Biochemist: A phenylalanine caps one helix of this site, just where the chain turns into a loop. The target is endoribonuclease YbeY from Chloroflexota, possibly a single domain of it, and the binder is a 72-residue minibinder.

Target sequence: MHDFKINIQIQTRYQNKELKNLLRQIALTTLSNFFQIQRDTLSIDIIISNDTLLHNLNQEFMGEDSPTDVLAFPAKSSKSDPSYSVNSQIQLLSPDNNHIYLGEVYLSYPQAKKQAKQHHHSLDHEITTLIVHGILHILGFDHTNIKENFEMEQATKFLLNQIINKG

Starting binder: DKENEAAVIFFLVIFRQFAKAIKKNKSINPEELLNFIEFFSEELDKYSKRSGYSKEELLEMAAAELIEVFSQ

Folding the sequences together gives this model.
């Protein structure tokens, strides 16, 4: 039996109840579509911050010195603690573990706002797209080839429709 | 249609990630293997109903994923 613990941290200047509710809905919808059987407590962290934090994280962990909109760190990432499980999928199946930390998604609020205007759709739409991509990456989706790009696009389109267009 | 496609994609990604984990660790203990079999069996049933593909069809797709993972 899975309980989803969605831990949301929003930098103070971006705080609002509607954003927090949206982020919770995004995470619950994505995780519940991926995990059909609820056997364990699953948790994920979603952090809404600024360009500076994401730039620093991108440089430190990805080796890139450029701004970015979203970053995802699966729990096996050794960001600060090398004792993290190397493989979250096997950890999900371990009989000794009833609480599984999936990882972290960071989003730059100002970059998402800029991109929403560039893409000609709402901020909610842009945030949903970016956070879904981050969560799907934690869950093992990728975009390194045409097949994986198609999988990511189809999953994102389906989830976006459920989150934004389905009341 | 699109719900069927998404269900198949979610199923295959779950299986692919498990296969990659086995490849990386080069082993799986018997207890973890039994838990995977039970989990996979339950997920297979749910995804078969959700996607409209038979369990056999999904297993054939999963086998193709296994081959791809271990060929790399």
């Amino acid at each position: 039996m899975h309980d989803f613990k969605i831990n949301i941290q929003i930098q103070t200047r971006y705080q609002n109840k509607e954003l927090k509710n949206l982020l919770r809905q995004i995470a619950l919808t994505t995780l519940s579509n991926f995990f059909q059987i609820q056997r364990d407590t699953l948790s994920i962290d979603i952090i809404i911050s600024n360009d500076t934090l994401l730039h620093n994280l991108n440089q430190e962990f990805m080796g890139e010195d450029s701004p970015t909109d979203v970053l995802a760190f699966p729990a096996k990432s050794s960001k600060s603690d090398p004792s993290y499980s190397v493989n979250s999928q096997i950890q999900l199946l371990s009989p000794d573990n009833n609480h599984i930390y999936l990882g972290e998604v960071y989003l730059s609020y100002p970059q998402a706002k800029k991109q929403a205007k560039q893409h000609h759709h709402s901020l909610d739409h842009e945030i949903t797209t970016l956070i879904v991509h981050g969560i799907l990456h934690i869950l093992g989706f990728d975009h390194t080839n045409i097949k994986e790009n198609f999988e990511m696009e189809q999953a994102t389109k389906f989830l976006l429709n459920q989150i934004i267009n389905k009341g | 249609d699109k719900e069927n496609e998404a269900a198949v994609i979610f199923f295959l990604v779950i299986f692919r990630q498990f296969a990659k984990a086995i490849k990386k660790n080069k082993s799986i203990n018997p207890e973890e293997l039994l838990n995977f079999i039970e989990f996979f069996s339950e997920e297979l049933d749910k995804y078969s109903k959700r996607s409209g593909y038979s369990k056999e069809e999904l297993l054939e797709m999963a086998a193709a994923e296994l081959i791809e993972v271990f060929s790399q």

How do they meet?

Structural biologist: The binder's first helix lies against that phenylalanine, the target's F34, and against F141 and F158. Its second helix reaches the target's Q36, I37 and L93, and its third approaches K147. Every structure and binding effect here is a computed prediction, not an experimental finding.

Biochemist: Comment on whether the binder substitutions Q17->V/L33->K/E43->M favour or disfavour binding.

Structural biologist: They favour it in the prediction, and this becomes the current lead. V17 rests on the target's Q89 and G140 as glutamine does, but with a compact, nonpolar side chain. M43 gives up glutamate's hydrogen bond to the target's I37 backbone and leans on Q36. Position 33 has no lasting contact either way. No single substitution can take the credit.

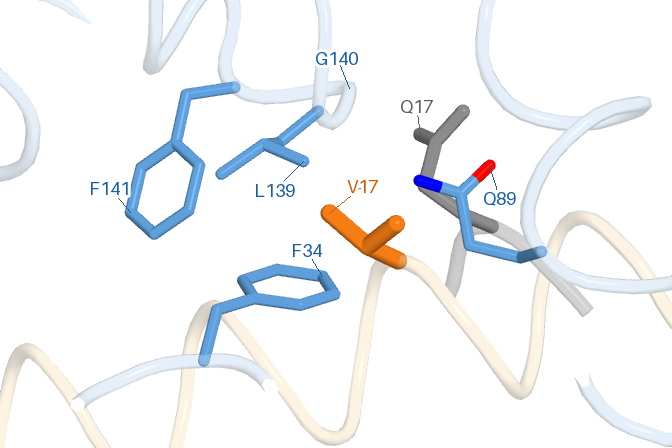
Q17->V near target F34, Q89 and G140, with the old side chain gray, the new one orange and target residues blue. Each close-up shows one of several predicted models, with close polar atoms joined by dashes; some don't hold up in repeat predictions, and the text doesn't count them.

Biochemist: Does I9->S/I14->F/N25->L improve on that lead?

Structural biologist: No, predicted binding is much worse, with no reliable placement of the binder. In the lead, I9 covers the target's F150, E151 and Q154, I14 meets F34, and N25 only grazes I90. Serine may leave a gap, or phenylalanine may crowd F34.

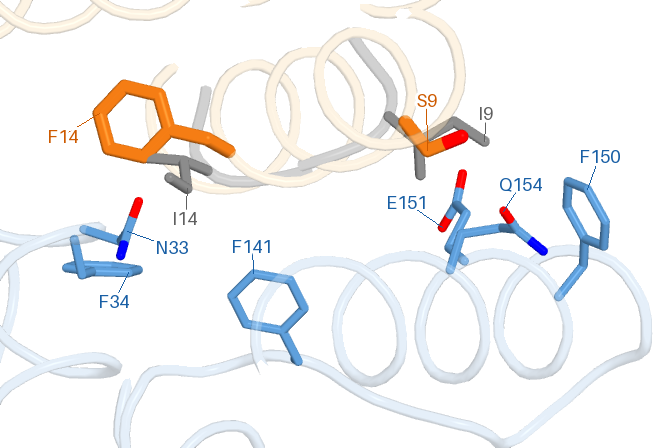
I14->F and I9->S overlaid on the earlier pose, near target F34, F150, E151 and Q154.

Biochemist: Would E32->F/F36->Y/Y47->F hurt the binder's grip?

Structural biologist: Yes, it is expected to weaken binding. Binder positions 32 and 36 still lie against the target's L93. F47, however, lacks the hydroxyl that bonds to the target's N33, and it loses contact with F158. That is the visible loss, though the other substitutions could contribute.

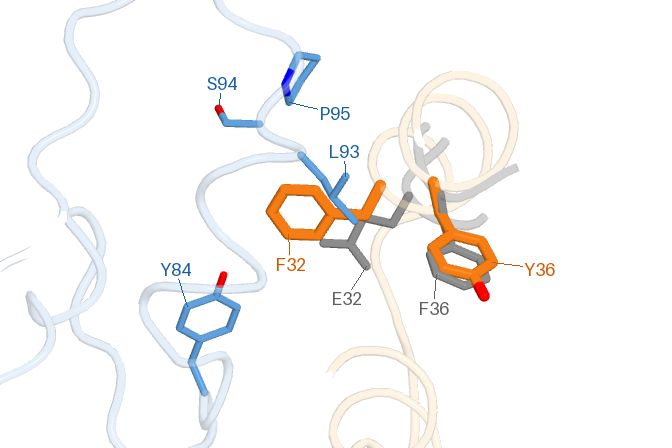
E32->F and F36->Y near target L93, S94 and P95, with the old binder overlaid on the new pose.

Biochemist: Tell me plainly whether F18->D helps or harms.

Structural biologist: It harms predicted binding severely, leaving no credible complex. The binder's F18 nestles among the target's F34, Q89 and L93. Aspartate removes the ring and puts a charge in a largely greasy spot, where shedding water is probably too costly.

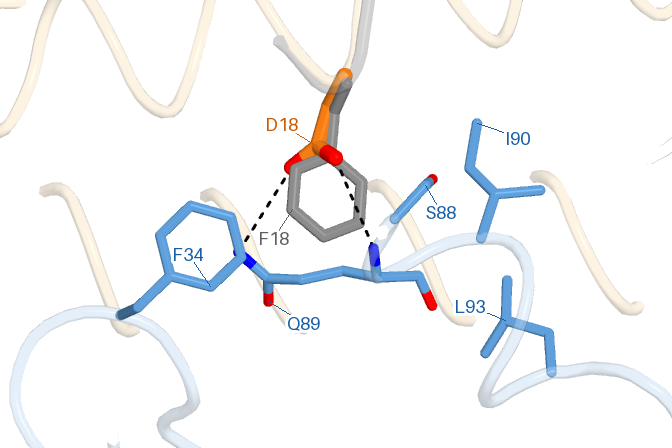
F18->D beside target F34, Q89 and L93.

Biochemist: What about R16->S: favourable or unfavourable?

Structural biologist: Strongly unfavourable in the model, which cannot settle on a pose. The binder's R16 forms a salt bridge with the target's E151, while sitting near the positive K147. Serine is too short and neutral to replace that bridge, whose benefit apparently outweighs the nearby repulsion.

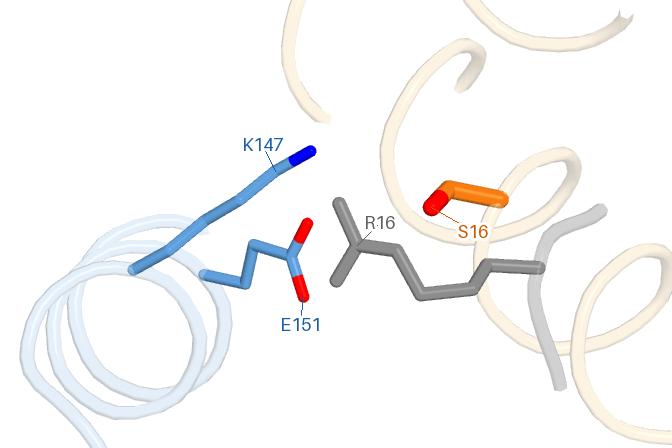
R16->S beside target K147 and E151.

Biochemist: Does K20->Y/A21->G/K46->E improve binding?

Structural biologist: No, the prediction is far worse, and the docking becomes uncertain. In the lead, K20 just brushes the target's E148, A21 fits against V86 and I90, and K46 donates a hydrogen bond to the S32 backbone. Glutamate cannot donate that bond, and glycine both removes a methyl group and tends to loosen helices. Either could matter.

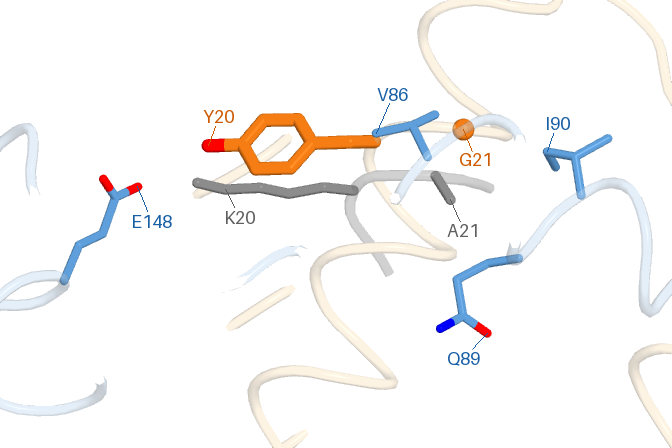
A21->G and K20->Y near target V86, I90 and E148.

Biochemist: Would F18->K hurt the grip?

Structural biologist: Yes, modelled binding weakens. Lysine still lies along the target's F34 and hydrogen-bonds to its backbone, but no longer reaches Q89 or L93. The binder's V17 and A21 also lose contacts. Lysine's long hydrocarbon stem may explain why it fares less badly than aspartate, yet it falls short of the ring.

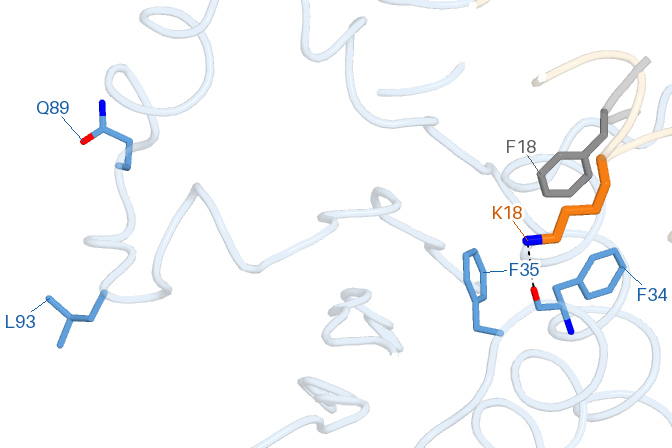
F18->K beside target F34, Q89 and L93.

Biochemist: Does A7->S/F10->K/F18->V help or harm?

Structural biologist: It does great harm in the prediction, and no trustworthy pose emerges. The binder's F10 fills a pocket lined by the target's N33, L136, F141, A155, F158 and L159, a poor home for a charge. But valine also shrinks position 18, and serine makes position 7 polar against the target's F158, so the blame stays unassigned.

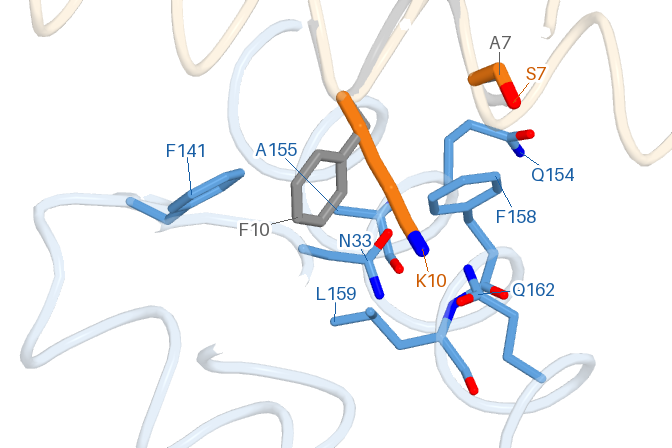
F10->K and A7->S overlaid on the earlier pose, near target F141, A155, F158 and L159.

Biochemist: Comment on R16->F/E32->N/R50->H.

Structural biologist: It heavily disfavours predicted binding, with no dependable arrangement of the chains. In the lead, E32 touches the target's L93 and R50 lies on F158. Losing R16's bridge to the target's E151 is a plausible cause, given the serine result, though this round doesn't isolate it.

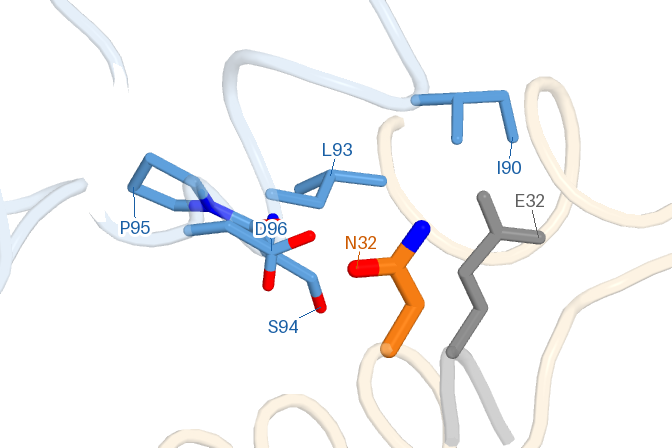
E32->N near target I90, L93 and P95.

Biochemist: Does F39->E improve binding?

Structural biologist: Yes, by a large predicted margin, and it joins the earlier substitutions in the current lead. The binder's F39 hardly reaches the target's F34, whereas glutamate hydrogen-bonds to the backbone of the target's Q36 and I37. Loops often expose amide groups that a carboxylate can satisfy, which probably explains the gain. The binder's N35 also picks up a hydrogen bond to the target's R39, and K46 gains one to N33.

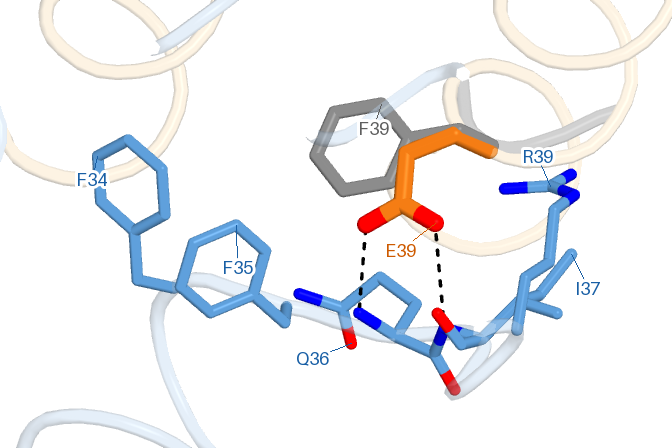
F39->E beside target F34, Q36, I37 and R39.

Biochemist: On this new lead, would F18->K/N35->D/M43->G hurt?

Structural biologist: Yes, computed binding drops sharply. K18 bonds to the target's F34 backbone but leaves L93. The binder's N35 hydrogen-bonds to the target's R39 and the backbone of L93 and S94; aspartate keeps only a salt bridge to R39. G43 scarcely meets the target's Q36. The binder's A21 and F36 also lose I90 and L93, suggesting that this whole flank loosens.

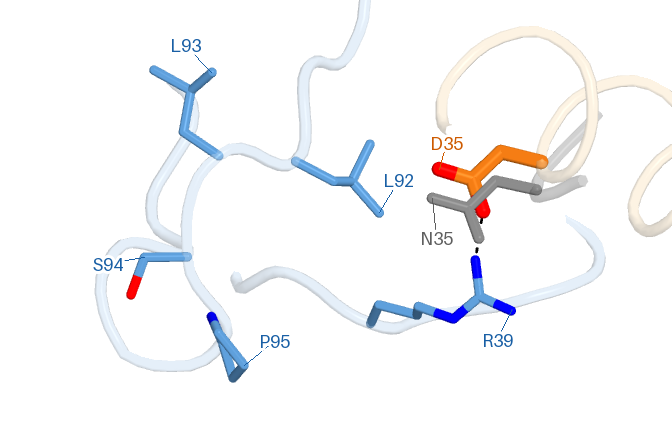
N35->D beside target R39, L93 and S94.

Biochemist: Tell me whether V13->A/I22->L/Y47->F helps or harms.

Structural biologist: Neither, really, in the prediction, so the lead stays. A13 keeps valine's contacts with the target's F141 and E151, and the binder's I14 and V17 now reach F141 too. Position 22 loses only a glancing touch on the target's I90. F47 drops the hydrogen bonds to the target's N33 but this time keeps F158, so the hydroxyl looks dispensable in this combination.

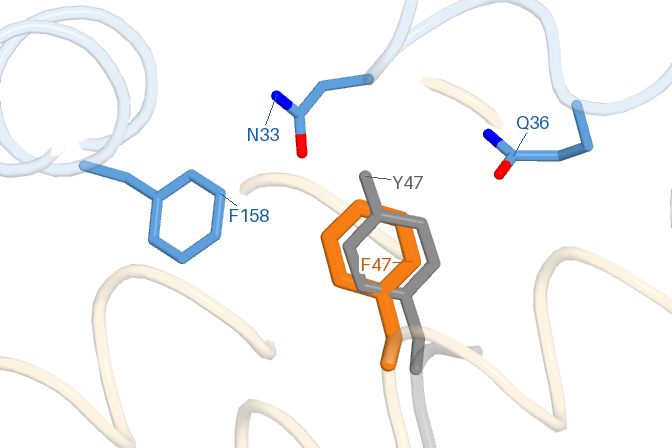
Y47->F near target N33, Q36 and F158.

Biochemist: Is A21->G/I22->L/N35->D favourable or unfavourable?

Structural biologist: Unfavourable, according to the model. G21 loses the target's V86 and barely reaches I90, though L22 now rests on I90. D35 makes a salt bridge with the target's R39 and still touches L93, but again lacks the backbone hydrogen bonds. The charge pair may not repay the loss of asparagine's amide, or the glycine may be responsible.

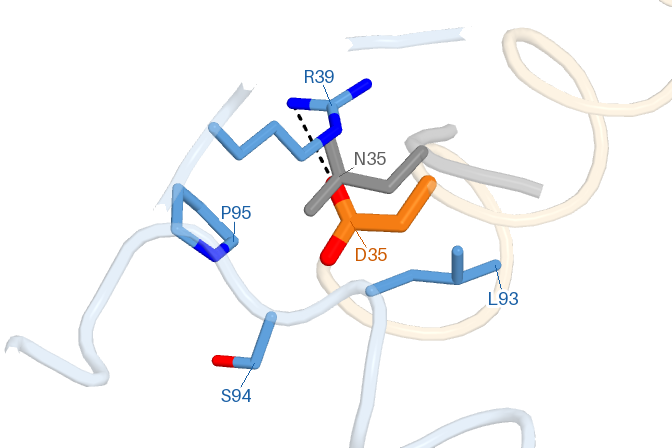
N35->D near target R39, L93, S94 and P95.

Biochemist: Does F10->H/A21->W/K46->N improve binding?

Structural biologist: No, it is predicted to be much worse, without a convincing bound position. Histidine is more polar than F10's pocket is likely to welcome. Tryptophan may not fit where A21 meets the target's V86 and I90, and asparagine may be too short for K46's bonds to the target's S32 and N33. Any of these could be the cause.

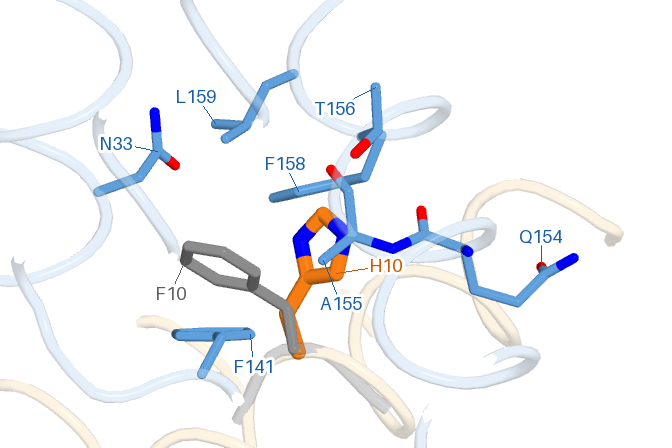
F10->H overlaid on the earlier pose, near target F141, A155, F158 and L159.

Biochemist: Would F18->K alone hurt, now that the binder has E39?

Structural biologist: Yes, expected binding still weakens. Lysine again bonds to the target's F34 backbone and abandons L93. The binder's A21 loses I90 and its N35 loses L93, despite a new bond from R50 to the target's Q162. The ring seems to brace its neighbours. The drop is smaller than with N35->D/M43->G included, so that pair apparently adds damage.

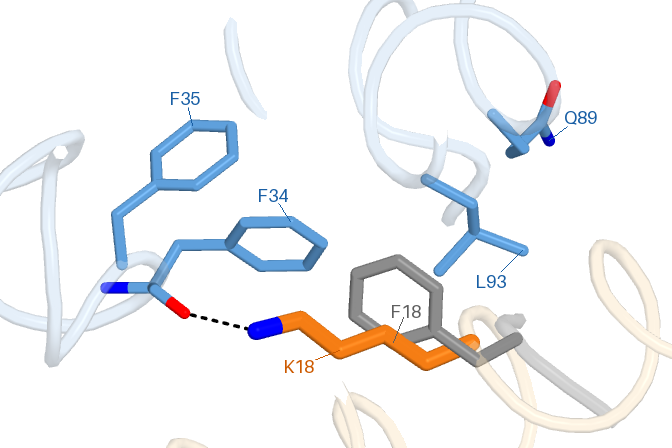
F18->K near target F34, F35 and L93.

Biochemist: Does V13->I/F36->M/E65->S help or harm?

Structural biologist: It harms predicted binding badly, and the binder's position is unresolved. Isoleucine may overfill V13's space against the target's F141 and E151, and methionine may cover L93 less well than F36. Removing E65 ought to ease repulsion from the target's E151, so the contacts offer no clear explanation.

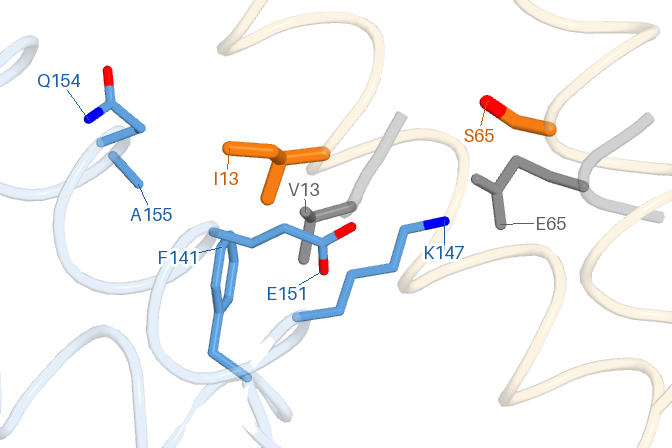
V13->I and E65->S near target F141, K147 and E151.

Biochemist: Comment on whether A7->G/E42->R/R50->Q favours binding.

Structural biologist: It strongly disfavours it in the model. G7 and Q50 both nearly lose the target's F158, and R42 keeps I37 but loses Q36. The binder's N35 and E38 also let go of the target's R39, perhaps because the added positive charge disturbs that region. These effects can't be separated.

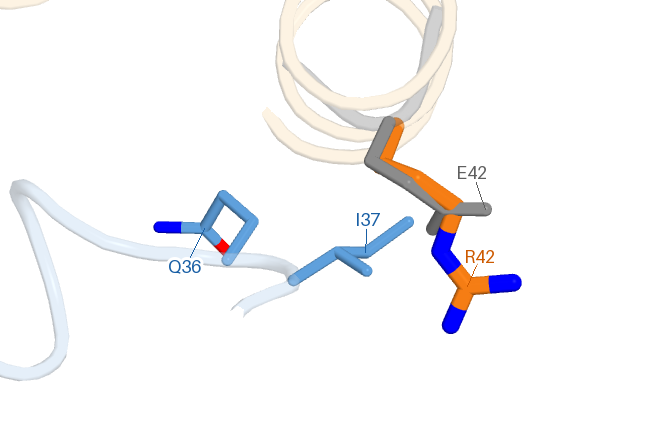
E42->R beside target Q36 and I37.

Biochemist: Which design comes out best overall?

Structural biologist: The one carrying Q17->V/L33->K/E43->M/F39->E. It has a confidently modelled interface and far better predicted binding than the start.

Final binder: DKENEAAVIFFLVIFRVFAKAIKKNKSINPEEKLNFIEEFSEMLDKYSKRSGYSKEELLEMAAAELIEVFSQ

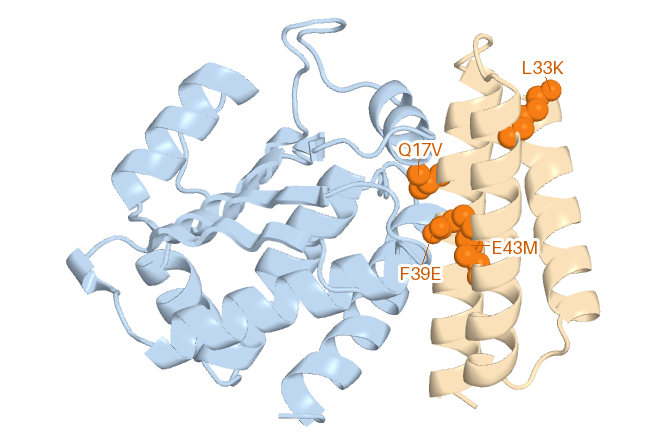
The whole final complex, with the target pale blue, the binder pale orange and side chains that differ from the start as orange spheres.

Biochemist: So what does this target want from a binder?

Structural biologist: The predictions favour a nonpolar first helix with polar anchors around it. The best-supported choices are binder F18 against the target's F34 and L93, R16 paired with the target's E151, and E39 bonding to the target's Q36 and I37 backbone.

With less certainty, because these change only in groups, they favour binder F10 in the pocket by the target's F141 and F158, aliphatic side chains at 9, 14 and 17, and alanine at 7 and 21. They also favour the binder's N35 beside the target's R39 and backbone, K46 reaching S32 and N33, and R50 over F158. Alanine at binder position 13 and phenylalanine at 47 are tolerated in one combination.

The predictions argue against a charge at binder position 18 and against removing the arginine at 16. More tentatively, they discourage polar residues at 10, glycine in the contacting helices, and trading backbone hydrogen bonds for a salt bridge at 35.